The target is a protein from Pseudomonadota that contains an SseB N-terminal domain. Its binding site centers on an exposed beta strand, flanked by helices and loops.

Target sequence: MNDETQEIFEPKNDLEHKLLAAANGEISSEELVAGLLDAQVFMPVEDEDIEIKGFQRSTKARPLVVQAEEGIHVLVLFSSPERAKVVVQEFPKFGGGLLAEFRWVLERIDAGAGVTINPGWEIGIDLDPETIAQLAQELLAEKAKLH

The starting design is a 94-residue minibinder: GKSLELEIFIIKENGKILYWFRLKEKDVDDDLKLEEWKPTAEEEEDEETGKKLLKYTSKVKFKDGDKEIEYEDTEVVDKDDDDSEVEFKYTLKQ

The predicted pose of the binder on its target:
Amino acid sequence: MNDETQEIFEPKNDLEHKLLAAANGEISSEELVAGLLDAQVFMPVEDEDIEIKGFQRSTKARPLVVQAEEGIHVLVLFSSPERAKVVVQEFPKFGGGLLAEFRWVLERIDAGAGVTINPGWEIGIDLDPETIAQLAQELLAEKAKLH
Amino acid sequence: GKSLELEIFIIKENGKILYWFRLKEKDVDDDLKLEEWKPTAEEEEDEETGKKLLKYTSKVKFKDGDKEIEYEDTEVVDKDDDDSEVEFKYTLKQ
């Protein structure tokens, strides 16, 4: 029996409320992106080394990266750990991860990478490498202003 | 049998709070799973001493068959402790 319950995306945090608002046309994609630096995101990581402590754990994390059709590497993020479970079955080594501000993720992302938030969900966003590069420049400008 | 183990570490790194999460599963299916995890950090001040504190809360929800099992755990640390690390661990067996 193929009993598909209608999956309604019920937002559970500030990022998810903004993602839904953007999907409904209540805010623009530009407005969504402008707020991303301070948003919390969940980054799946390989979870193989139980001997790594605190700081080293976050610096040695191997995030989930996939390759898009154009050969672009895309960092896979989610709006919460619960949303990441749709991907864990395909990538069983990624049963854990970090919940951190998007700015923290940008500080560690490889040049030329894109980002996807909530792949496999109806409500998410894909950010191309040019948008990621622009956000990284905005982060650098913020840090220079504080000094 | 079937089991789930959820490890949560809350750490400070350069003034930022990171919520590290690791789920270990053994022989699981759709009947035993993590449904929700909502970590928070709130600043508090001890009125008697003026000490600034961070209150970490871990709220998790698991599905165990037809049941939902919820935990809410809290730990308080000194806000000025730059090396604070807090661990919450949950184990379910079916």

The binder's second strand pairs with target G95 to L99 through backbone hydrogen bonds. Its first strand faces the target loop around R57, and its third lies against target P81 and E82. All structures and changes in binding here are computed rather than measured. Each variant is compared with the reference, meaning the best design so far, initially the starting one.

The first variant combines I11->Y and W37->R. Binder I11 only grazes target G54 and F55, while W37 rests on P81 and makes a backbone hydrogen bond to E82. Predicted association is disfavored relative to the reference. Y11 meets G54 and R37 keeps P81, but the bond to E82 is gone. Neither mutation can be blamed separately.

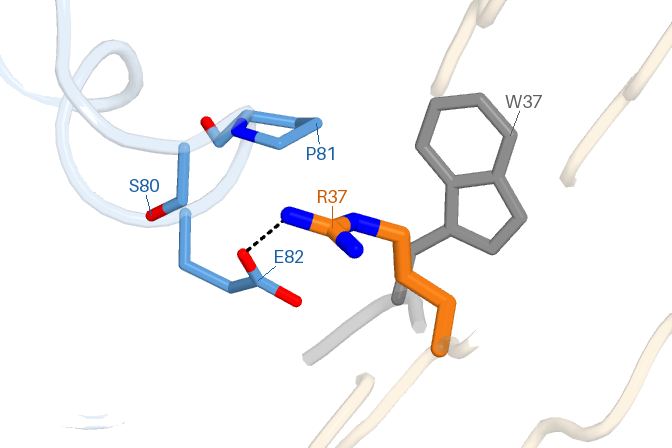
W37->R beside target S80, P81 and E82, with the old side chain gray, the new one orange and target residues blue. In every panel, a dashed line is a polar contact in that particular model; some don't hold up in repeat predictions, and the text doesn't count them.

F9->W enlarges a first-strand binder residue that lies against target R57. The variant is predicted to keep about the same affinity and is not carried forward. W9 touches target I50 as well as R57, while binder E13 leaves target F55, so gain and loss may cancel.

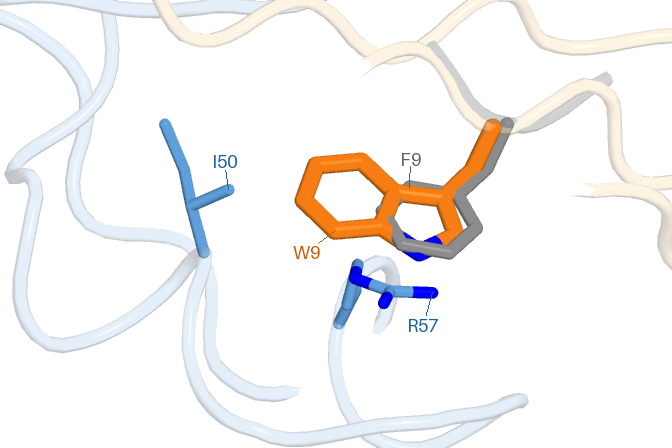
F9->W with target I50 and R57.

R22->E and W37->P alter the binder's contacts with target I50 and with P81 and E82, respectively. The computed call on binding is unfavorable. No reliable pose emerges, so any explanation is tentative: proline may disrupt the third strand, and glutamate may be repelled by nearby target D47 and D49.

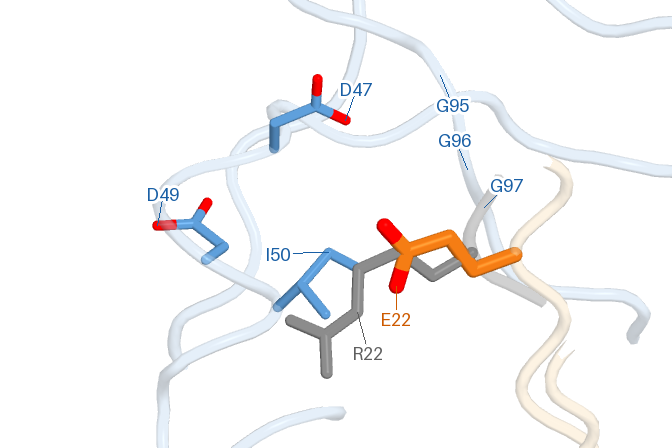
R22->E near target D47, D49, I50 and G95 to G97.

Y19->I changes a binder residue that both pairs with the backbone of target L99 and leans on that leucine. Judged against the reference, the modelled hold is looser. I19 keeps both interactions, so local contacts don't explain the result. Elsewhere, binder E13 loses its hydrogen bond to target S58, and binder E85 its salt bridge to R57.

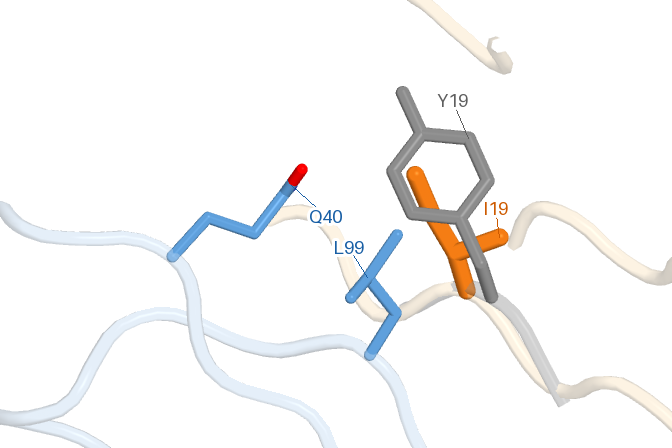
Y19->I with target Q40 and L99.

E36->K reverses a third-strand binder charge that sits close to target E82. In simulations of the complex, the variant is predicted to bind less favorably than the reference. K36 makes a backbone hydrogen bond to E82 but no salt bridge, and binder R22 leaves target I50. Removing the like-charge pair is apparently not enough, and the cause of the drop is unclear.

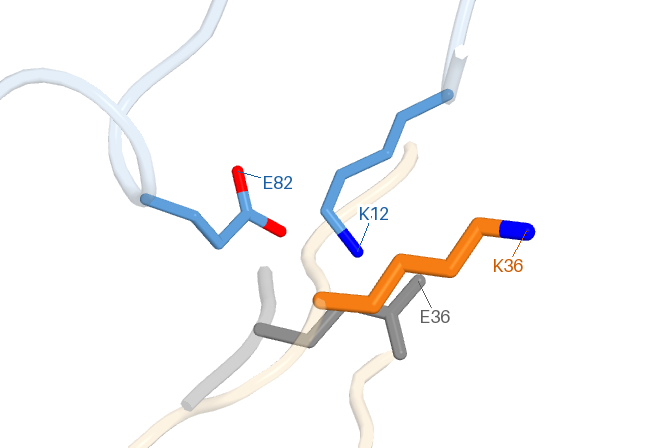
E36->K with target K12 and E82.

W20->Q replaces a second-strand binder residue nestled against target V45, R57 and L98. With this mutation, the predicted hold loosens. Q20 retains only L98, and the salt bridge from binder E85 to target R57 disappears. A smaller polar side chain probably cannot cover the surface that the indole spans.

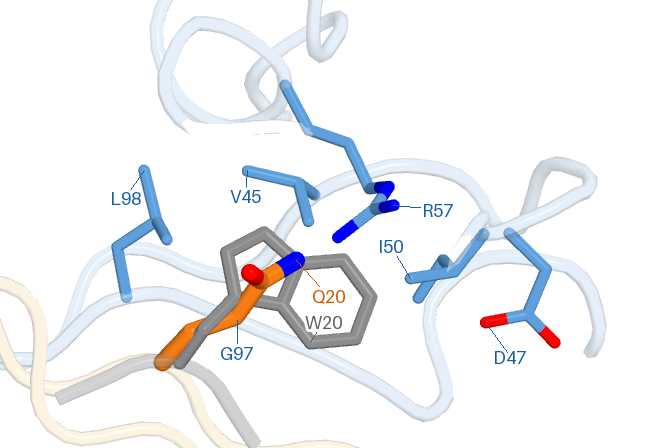
W20->Q among target V45, D47, I50, R57 and L98.

W37->M puts a flexible hydrophobic side chain where the binder meets target P81 and E82. Computed association is disfavored relative to the reference. M37 still touches P81 but lacks the backbone hydrogen bond to E82, suggesting that the broad ring helps seat this strand in a way that hydrophobicity alone does not.

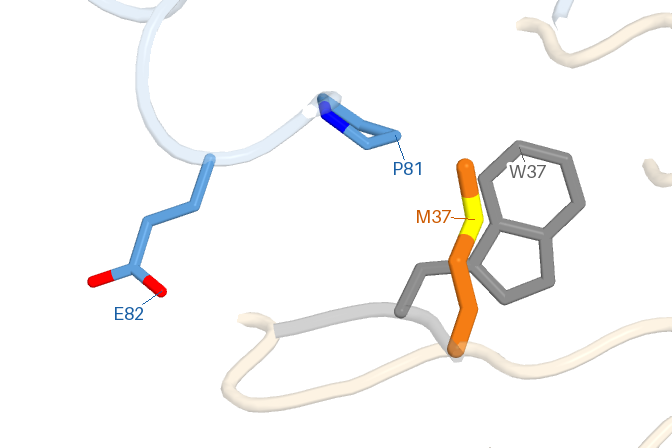
W37->M with target P81 and E82.

Y19->I and W20->K together change the binder's partner for target L99 and its neighbor facing V45, R57 and L98. The variant is predicted to lose affinity. Its placement is too uncertain to read contacts from, though the result agrees with the separate losses on removing either aromatic ring.

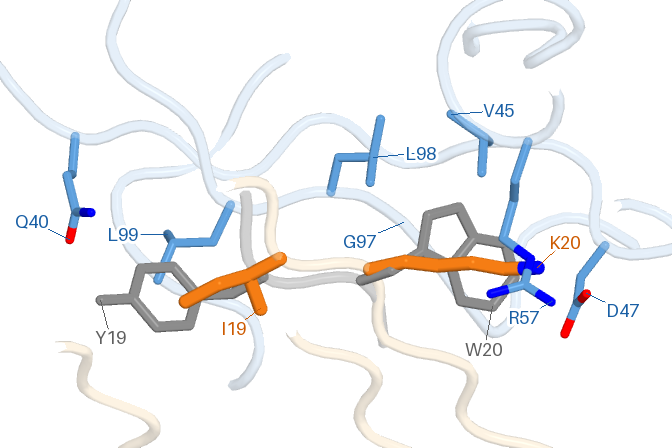
Y19->I and W20->K laid onto the earlier design's pose, near target V45, R57, L98 and L99.

F21->V shrinks a binder residue that contacts target F42, P81 and G96 and pairs with the backbone of G97. The predicted effect on binding is strongly favorable, and this variant becomes the reference. V21 keeps P81 and the G97 bond. On the binder's first strand, I11 and E13 now reach target T59, with E13 hydrogen bonding there and leaving F55 and S58. Valine favors strand geometry, and its smaller size may let the sheet settle more comfortably against the target's glycine-rich stretch.

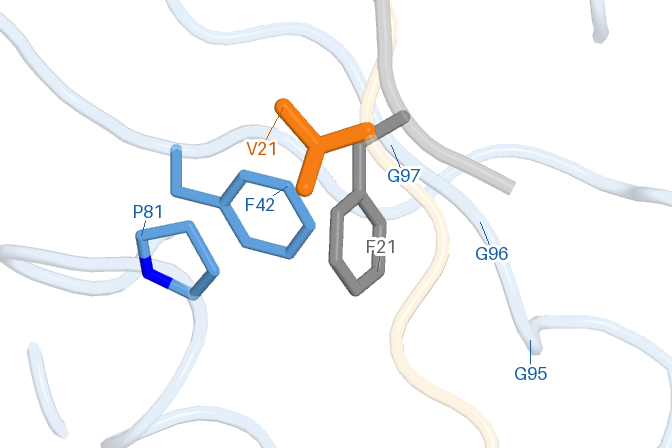
F21->V with target F42, P81 and G95 to G97.

With V21 in place, K16->D reverses a binder charge that forms a salt bridge with target E107. The modelled hold is neither clearly firmer nor looser, so the reference stays. D16 lies against target W104 but brings a like charge near E107. The salt bridge seems dispensable, perhaps because the new packing offsets its loss.

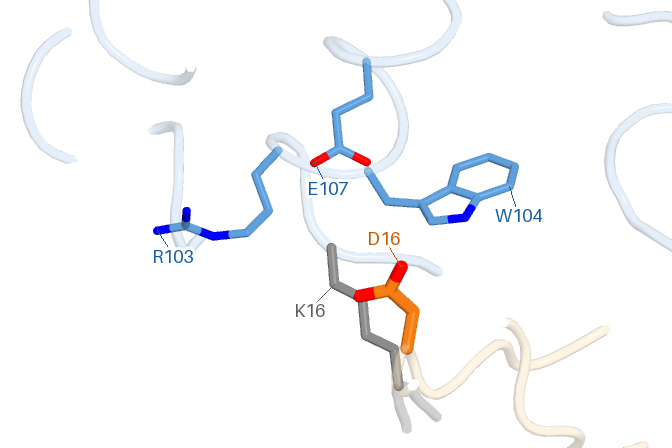
K16->D with target R103, W104 and E107.

P39->L changes a third-strand binder residue that just brushes target L99. In the modelled complex, the variant is expected to bind less favorably than the reference. Despite its length, leucine finds no lasting target contact, and binder I11 loses target T59. Proline may matter here mainly for the backbone shape it imposes.

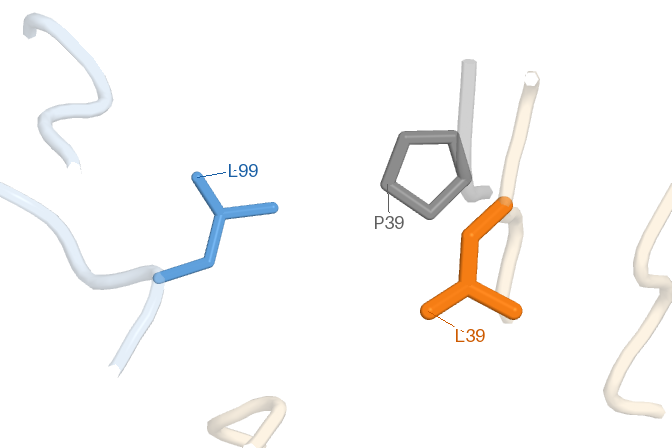
P39->L with target L99.

L18->F adds bulk where the binder's second strand sits against target A100 and W104. The predicted hold loosens sharply. F18 keeps W104 but loses A100, binder I11 and E13 no longer pack against target T59, and E13 loses a hydrogen bond to W104. The ring probably fits this space poorly and displaces the neighboring strand.

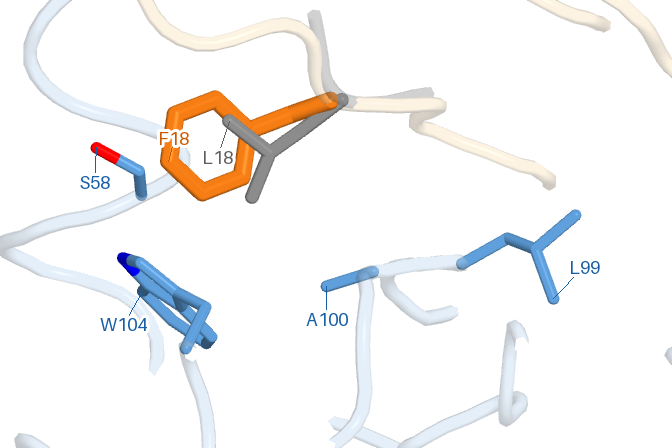
L18->F with target S58, L99, A100 and W104.

L18->K is paired with K33->E, changing the same contact with target A100 and W104 along with a binder residue that has no stable target partner. Predicted association is strongly disfavored, and no dependable pose is found. A charge in the hydrophobic spot at position 18 is a plausible cause, but the mutations are not tested separately.

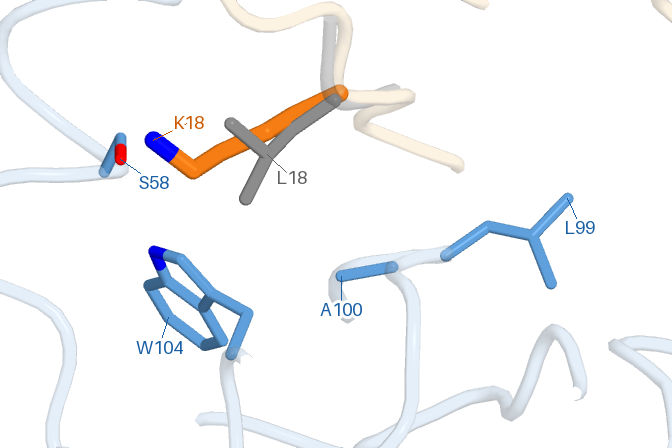
L18->K with target S58, L99, A100 and W104.

W37->R now appears alone, in a reference where the binder's tryptophan spans target P81 and L99. The variant is expected to lose a great deal of affinity. R37 keeps P81 and forms a salt bridge with E82, but it gives up L99, the pose shifts, and binder I11 and E13 leave target T59. As with methionine, the likely problem is the missing ring, for which a new charge pair does not compensate.

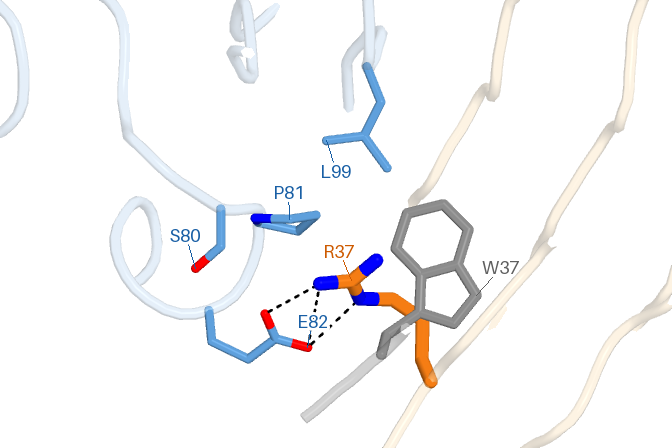
W37->R with target S80, P81, E82 and L99.

Y19->D puts a short acid where the binder's tyrosine covers target L99 and pairs with its backbone. The computed call is strongly unfavorable. The backbone bond survives, but the packing on L99 is lost, as is binder I11's contact with target T59. Aspartate is a poor strand former and a poor partner for leucine, and both probably contribute.

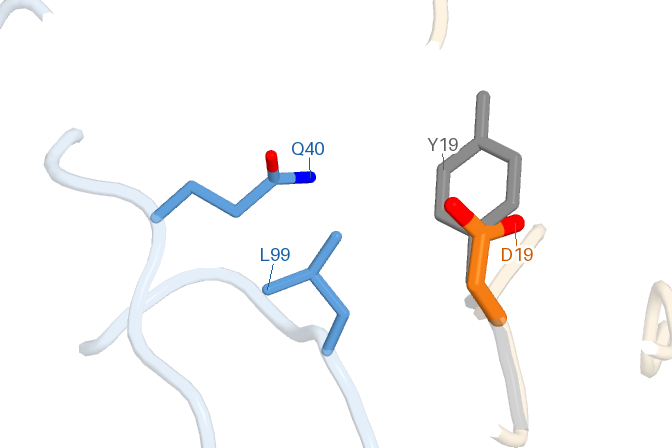
Y19->D with target Q40 and L99.

K16->D and L18->I together alter the binder's salt bridge to target E107 and its contact with A100 and W104. Judged against the reference, the predicted hold is firmer, and both mutations are kept. I18 touches target T59 and L98 as well as A100 and W104. D16 rests on W104, close to the like charges of target E101 and E107. Binder I11 also gains target S58, and binder W20 hydrogen bonds to the backbone of Q56. Since K16->D alone is about neutral, the gain probably comes from L18->I, on its own or in concert with D16. Its beta-branched shape may fill this space better than leucine does.

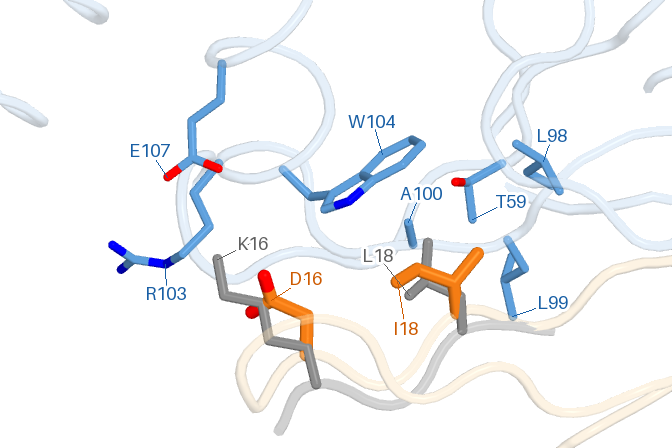
K16->D and L18->I with target T59, L98, A100, W104 and E107.

That variant is the best overall. It carries K16->D, L18->I and F21->V, has a confidently modelled interface, and is predicted to bind far better than the starting design.

Final sequence: GKSLELEIFIIKENGDIIYWVRLKEKDVDDDLKLEEWKPTAEEEEDEETGKKLLKYTSKVKFKDGDKEIEYEDTEVVDKDDDDSEVEFKYTLKQ

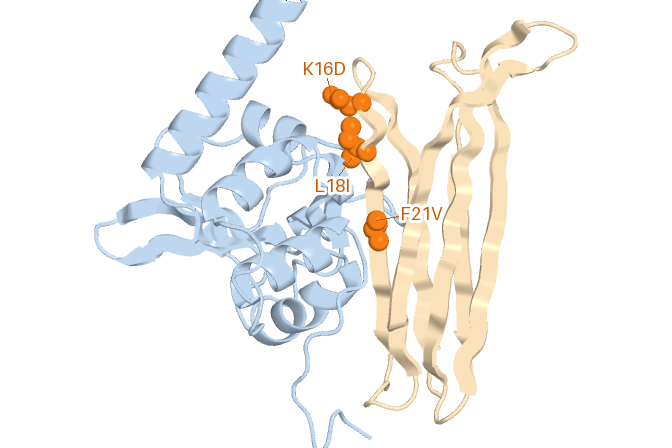
The whole final complex, with the target pale blue, the binder pale orange and side chains that differ from the start as orange spheres.

For this target, the predictions favor a binder strand that pairs with target G97 and L99 and carries closely fitted hydrophobic side chains. Binder positions 18 and 21 do best with compact, beta-branched residues: isoleucine against target A100 and W104, and valine against F42 and P81. Aromatics are preferred at binder Y19 over target L99, W20 against R57 and L98, and W37 across P81 and L99, with proline retained at 39. Around that core, binder I11 and E13 engage target T59. Binder R22, E25, E35 and E87 form modelled salt bridges with target D47, K85, K12 and R57, respectively, though no variant isolates their value.

The predictions argue against phenylalanine at binder 18 or 21, against charged residues in the hydrophobic core, and against replacing the rings at 19, 20 or 37. Charge matching at the rim is an unreliable guide here, and side-chain fit along the paired strand appears to matter more.